Scientist: The surface in question is a largely helical patch, edged by strands and loops, on the uncharacterized Escherichia coli protein YecH. A nanobody covers it.

Target: MDSIHGHEVLNMMIESGEQYTHASLEAAIKARFGEQARFHTCSAEGMTAGELVAFLAAKGKFIPSKDGFSTDQSKICRH

Starting nanobody: EVQLVESGGGVVQPGGSLRLSCAASGFTVSDRWMYWYRQAAGIERELIASILTSGSTIYVKSVKGRFTISRDNSENTMYLQMNSLRAEDTGLYYCATNEMRNGIILAPDHWGQGTLVTVSS

Predicted complex (target, then binder):
């Protein structure tokens, strides 16, 4: 199974328009991409869904709200 | 109150090793996602390694294979073992964590003061 770029997860969040918890986001990623999928970014590789969620949080990709978090297009950085 | 205190930084020659410690208080190190960041002069702080509550570890490509993150619950301490150090590893190293409320994960909101690592011949 090919590795999936973390931008695809950010895009999924934008398209859904939902607010997530860490648990609901991990579940949504697994449902969309498969439980055994692996993820990468420009700086890290070989991540599970849960590892990717932690990585994206640490990189400041999530926008908090009272009931969860989301993301937007500005968090999808290309160099 | 959550507090993080880094130690173990110093001056080391290229190819050398150091082990950094991040002593935590106010929470148990295995109960939160914890991170190491580093900051070189004039550069933004960058994420280099993470350890999840499950024990899973994540490394950025620039340190993978050279650095190992770990934790010891009996000492309530996270560690970063740094091997094969290079000049570009010079910087101020921070440990960090986030407070998770109602399943909401954010960028880290608790940081240590940092410990300086200098790699020079």
């Amino acid at each position: 199974m090919d590795s999936i770029h973390g931008h695809e997860v950010l895009n999924m969040m934008i398209e859904s328009g939902e607010q997530y918890t860490h648990a609901s986001l991990e579940a949504a990623i697994k449902a969309r991409f498969g439980e055994q999928a692996r993820f990468h970014t420009c700086s890290a590789e070989g991540m599970t869904a849960g590892e990717l969620v932690a990585f994206l949080a640490a990189k400041g990709k999530f926008i908090p709200s009272k009931d969860g978090f989301s993301t937007d297009q500005s968090k999808i950085c290309r160099h | 109150e959550v507090q993080l205190v880094e130690s173990g930084g110093g001056v080391v020659q290229p190819g050398g090793s150091l082990r950094l410690s991040c002593a935590a208080s106010g929470f148990t190190v295995s109960d939160r996602w914890m991170y190491w960041y580093r900051q070189a002069a004039g550069i933004e702080r960058e994420l280099i390694a993470s350890i999840l509550t499950s024990g899973s570890t994540i490394y950025v490509k620039s340190v993978k294979g050279r650095f190992t993150i770990s934790r010891d619950n009996s000492e309530n301490t996270m560690y970063l073992q740094m091997n094969s150090l290079r000049a570009e590893d010079t910087g101020l190293y921070y440990c960090a964590t986030n407070e998770m409320r109602n399943g909401i994960i954010l960028a880290p909101d608790h940081w240590g003061q940092g410990t300086l690592v200098t790699v020079s011949s």

What holds them together?

Colleague: Every structure and binding outcome here is computed, not measured. With each chain numbered sequentially, binder Y35 and Y37 hydrogen-bond to the backbone of target A54 and A58, and binder K61 forms a salt bridge with target E45. In the binder's CDR3 loop, G103 makes a backbone hydrogen bond with target H22.

Scientist: What happens with I104T and I105L in CDR3?

Colleague: This candidate comes out behind in the prediction. Binder residue 104 trades target G68 for P64, and L105 adds target F62, but G103 loses its bond to target H22. The extra packing may not repay that loss.

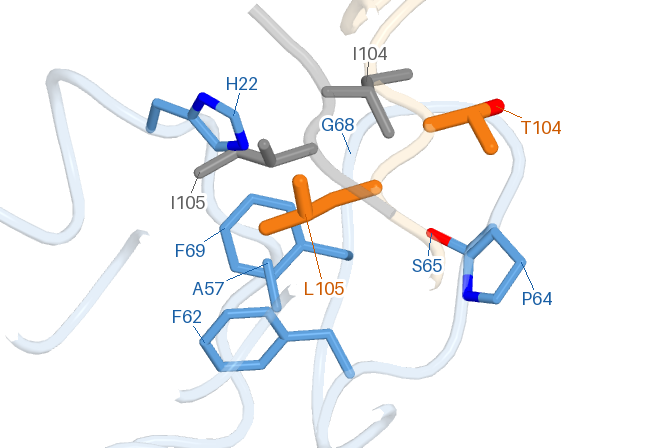
I104T and I105L near target H22, F62 and P64, with old side chains gray, new ones orange and target residues blue. These views use one predicted model apiece and draw its polar contacts as dashes; some don't hold up in repeat predictions, and the text doesn't count them.

Scientist: And Y59D in CDR2, with I104T, I105Y and A107I?

Colleague: They are predicted to destabilize the complex. T104 and Y105 both hydrogen-bond to target H22, but the tyrosine gives up isoleucine's packing against target A57 and F69. The backbone bonds from binder residues 103 and 107 also disappear.

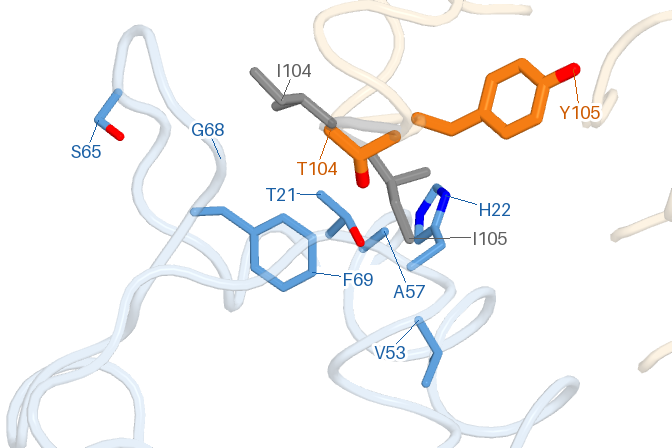
I104T and I105Y beside target H22, A57 and F69.

Scientist: What about I104G with A107S?

Colleague: The pair is predicted to be harmful, so the starting design stays. Glycine only grazes the target, while serine still bonds to target A57. Binder G103 switches its bond from target H22 to G68, and I105 leaves target H22, suggesting that a more flexible loop settles differently.

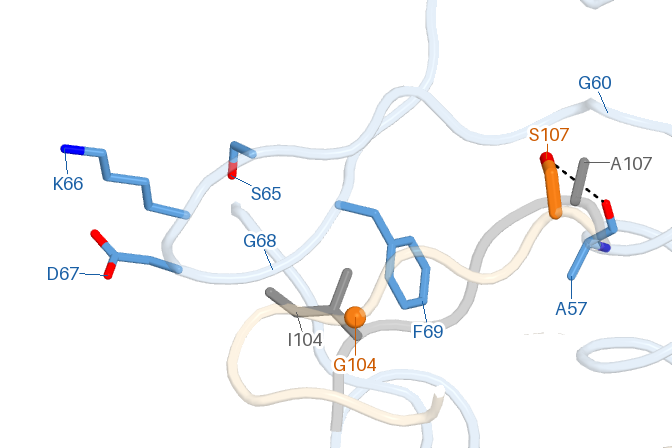
I104G and A107S with target A57, G68 and F69.

Scientist: How do I58V in CDR2 and P108I in CDR3 fare?

Colleague: They come out ahead in the prediction, giving a new working design. Valine keeps target M47 and E51 and adds F55, so a smaller hydrophobic side chain may fit better there. I108 has no stable contact in this model, though replacing proline could alter the loop. Either change could be responsible.

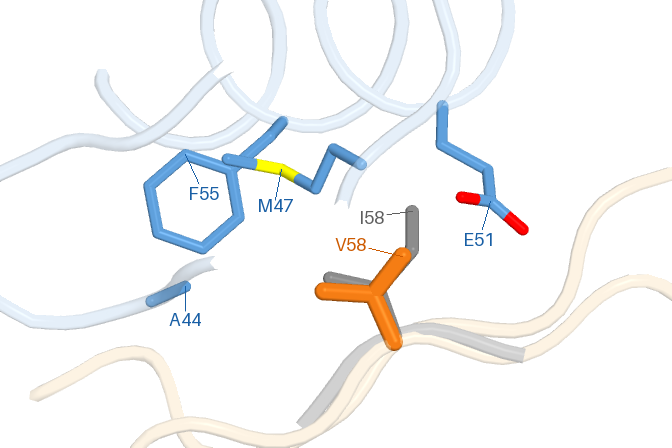
I58V among target M47, E51 and F55.

Scientist: From there, what do M100I and L106G do?

Colleague: They are predicted to be tolerated, without gain, and are not kept. Isoleucine loses methionine's contact with target H22, which therefore seems dispensable here. Binder residue 106 merely brushes target P64 either way.

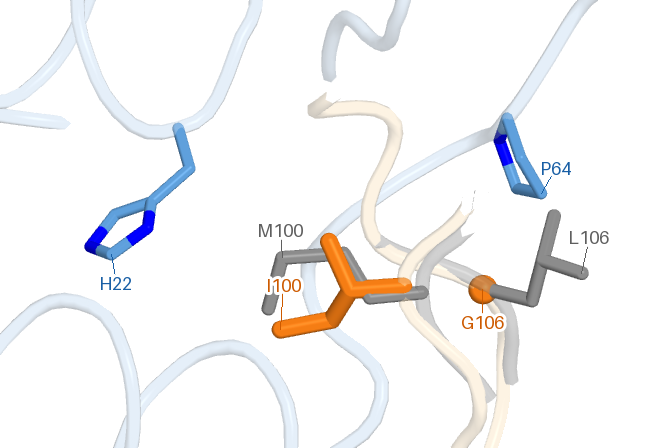
M100I and L106G near target H22 and P64.

Scientist: Suppose CDR2 takes L52I, S56K and V58I, alongside M100T?

Colleague: That candidate is far less likely to bind, by the model. In the working design, all three CDR2 residues touch target E51, with S56 hydrogen-bonding to it. Lysine might seem a natural partner for glutamate, but no reliable bound arrangement emerges, so contacts cannot identify the cause.

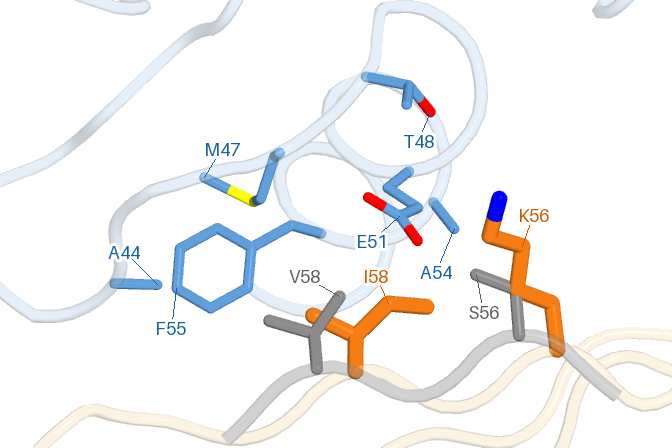
S56K and V58I with target M47, E51 and F55.

Scientist: What of R101I and N102D in CDR3?

Colleague: The prediction leaves them level with the working design, which stays. Binder residue 101 has no lasting contact and 102 only skims target T21, before and after, which may explain why the shift in charge matters little.

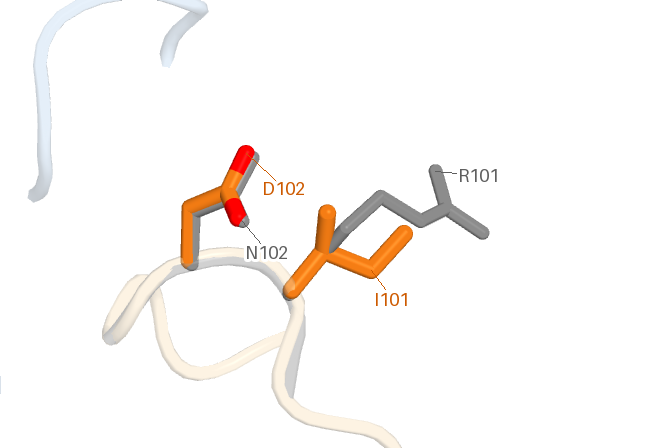
R101I and N102D, with no target residue close enough to draw.

Scientist: And S56E with G103Y?

Colleague: These are predicted to be damaging. E56 replaces a hydrogen bond to target E51 with a nearby like charge. Y103 rests against target G68 but loses glycine's backbone bond to target H22. Both are plausible costs.

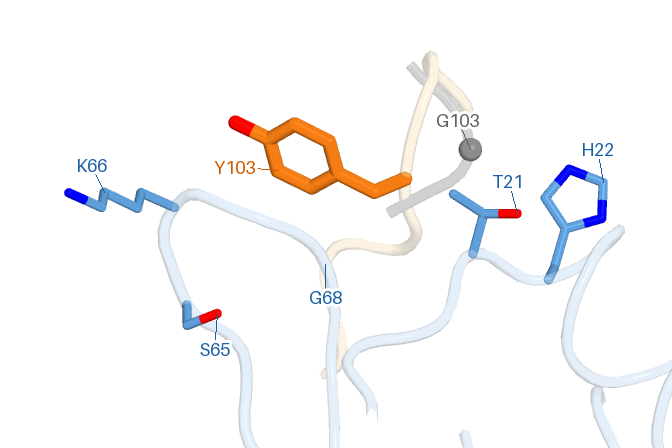
G103Y near target H22 and G68.

Scientist: How about E99D, N102D, L106Q and A107P, all in CDR3?

Colleague: Together they are predicted to stabilize the complex, and all are carried forward. Proline meets target P64 where alanine no longer has a consistent contact, and binder I104 gains target F69. The other three hardly engage the target. Proline may also stiffen the loop usefully, though its effect is not isolated.

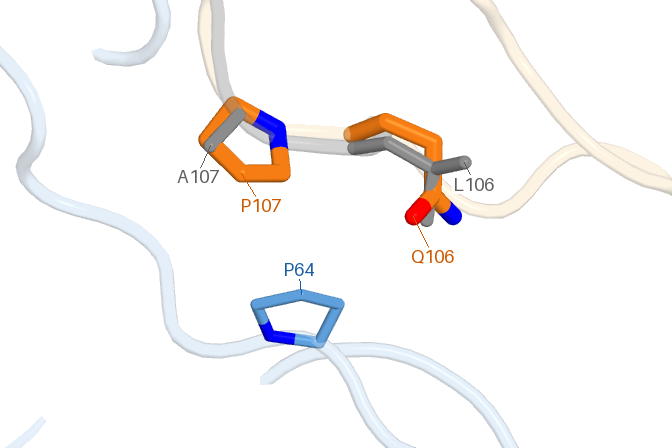
L106Q and A107P beside target P64.

Scientist: What follows from V29I in CDR1, plus M100E, I104G and Q106L?

Colleague: The candidate falls far behind in the prediction. Glycine gives up the packing against target G68 and F69. Binder residues 100, 103 and 105 all lose their hold on target H22, and S56 loses its bond to target E51. New contacts, including L106 against target P64, apparently cannot compensate. I29 stays off the interface.

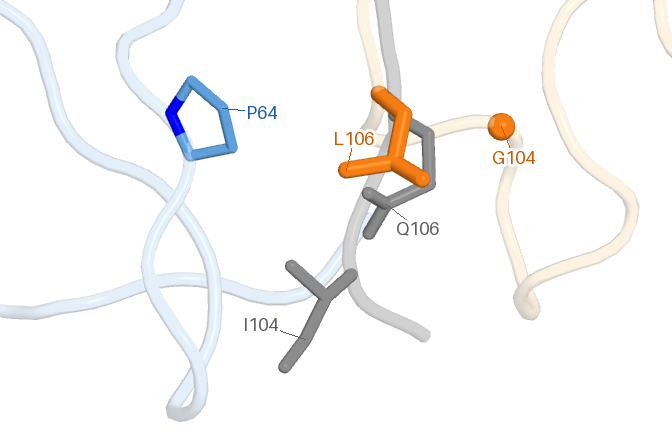
I104G and Q106L near target P64, with the old binder laid onto the new pose.

Scientist: And V29L with R101I?

Colleague: This pair is predicted to be advantageous and joins the working design. Neither position holds a steady contact before or after, so the contacts do not explain the gain.

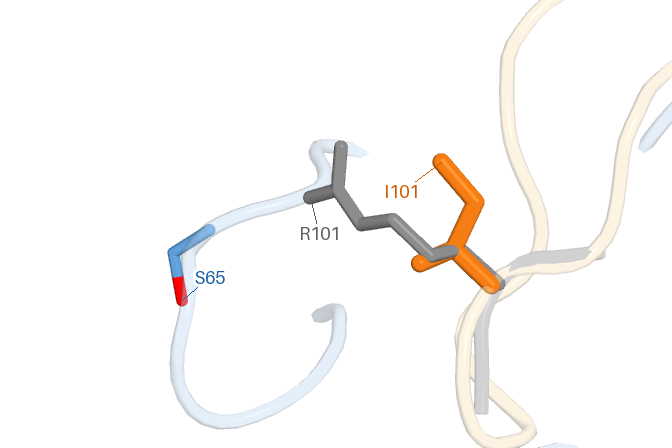
R101I near target S65.

Scientist: What if M100I is combined with P107A?

Colleague: Binding becomes less likely, by the model. I100 scarcely reaches target H22, alanine loses proline's contact with target P64, and binder K61 loses a bond to target C42. Since M100I is tolerated earlier, removing proline is the likelier cause, although the surrounding sequence differs.

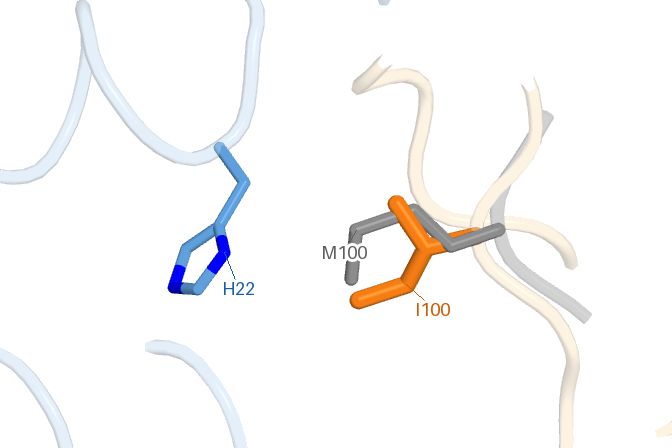
M100I beside target H22.

Scientist: How do V58I, M100R, P107S and I108P compare?

Colleague: They are predicted to be severely damaging. I58 keeps valine's partners, but the other three lose their packing against target H22, P64 and A58, respectively. Binder Y35 and S56 also lose their hydrogen bonds, suggesting a disturbance that spreads beyond CDR3.

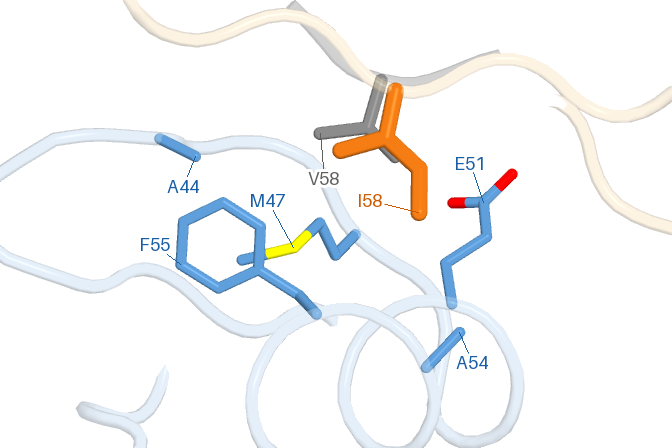
V58I among target M47, E51 and F55.

Scientist: And W33Y with Y35F in CDR1?

Colleague: They come out behind in the prediction. The smaller Y33 keeps target A54 but loses target H22. Phenylalanine lacks tyrosine's hydroxyl, and the bond to the backbone of target A54 goes too. Being aromatic appears not to be enough for this pair.

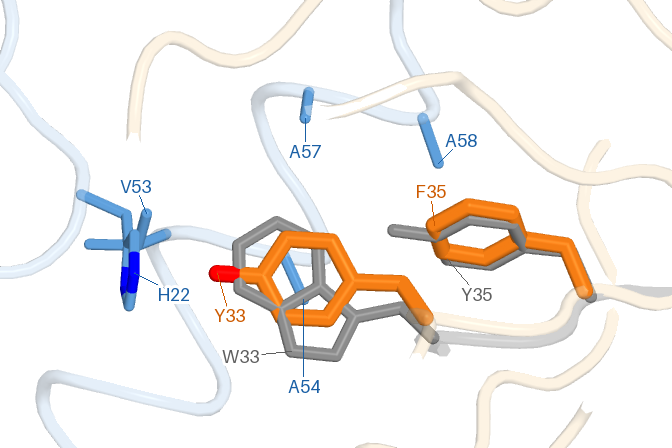
W33Y and Y35F with target H22, A54 and A58.

Scientist: Which design is best overall?

Colleague: The working design with V29L, I58V, E99D, R101I, N102D, L106Q, A107P and P108I. It is far ahead of the start in the prediction, with a confidently modelled interface.

Its sequence: EVQLVESGGGVVQPGGSLRLSCAASGFTLSDRWMYWYRQAAGIERELIASILTSGSTVYVKSVKGRFTISRDNSENTMYLQMNSLRAEDTGLYYCATNDMIDGIIQPIDHWGQGTLVTVSS

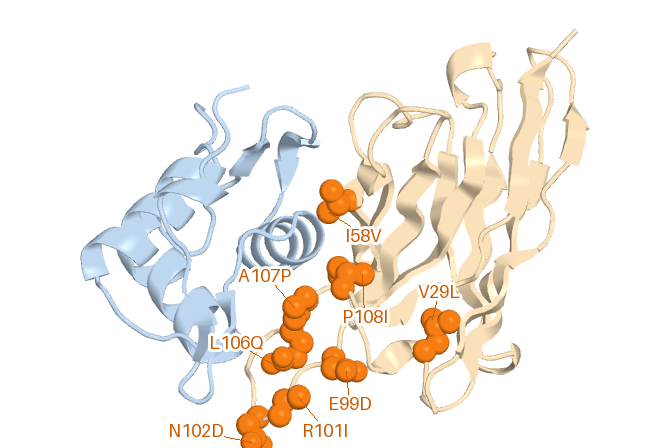
The whole final complex, target pale blue and binder pale orange, with side chains that differ from the start as orange spheres.

Scientist: So what does this target want from a binder?

Colleague: The predictions favor hydrophobic packing held in place by hydrogen bonds. Along the target helix spanning E51 to A58, that means binder W33, hydroxyl-bearing Y35, Y37 and S56, and aliphatic L47, L52, V58 and V60. Positive K61 pairs with target E45, though no candidate varies it. In CDR3, they favor G103 bonded to target H22, isoleucines at 104 and 105 against target F69, proline at 107 against target P64, and isoleucine at 108 against target A58.

Because the changes come in groups, the cautions are inferences: avoid a negative charge beside target E51, glycine at binder position 104, and trimming the CDR1 aromatics. Above all, preserve the backbone bond between binder G103 and target H22, since every candidate seen to lose it is predicted to fare worse.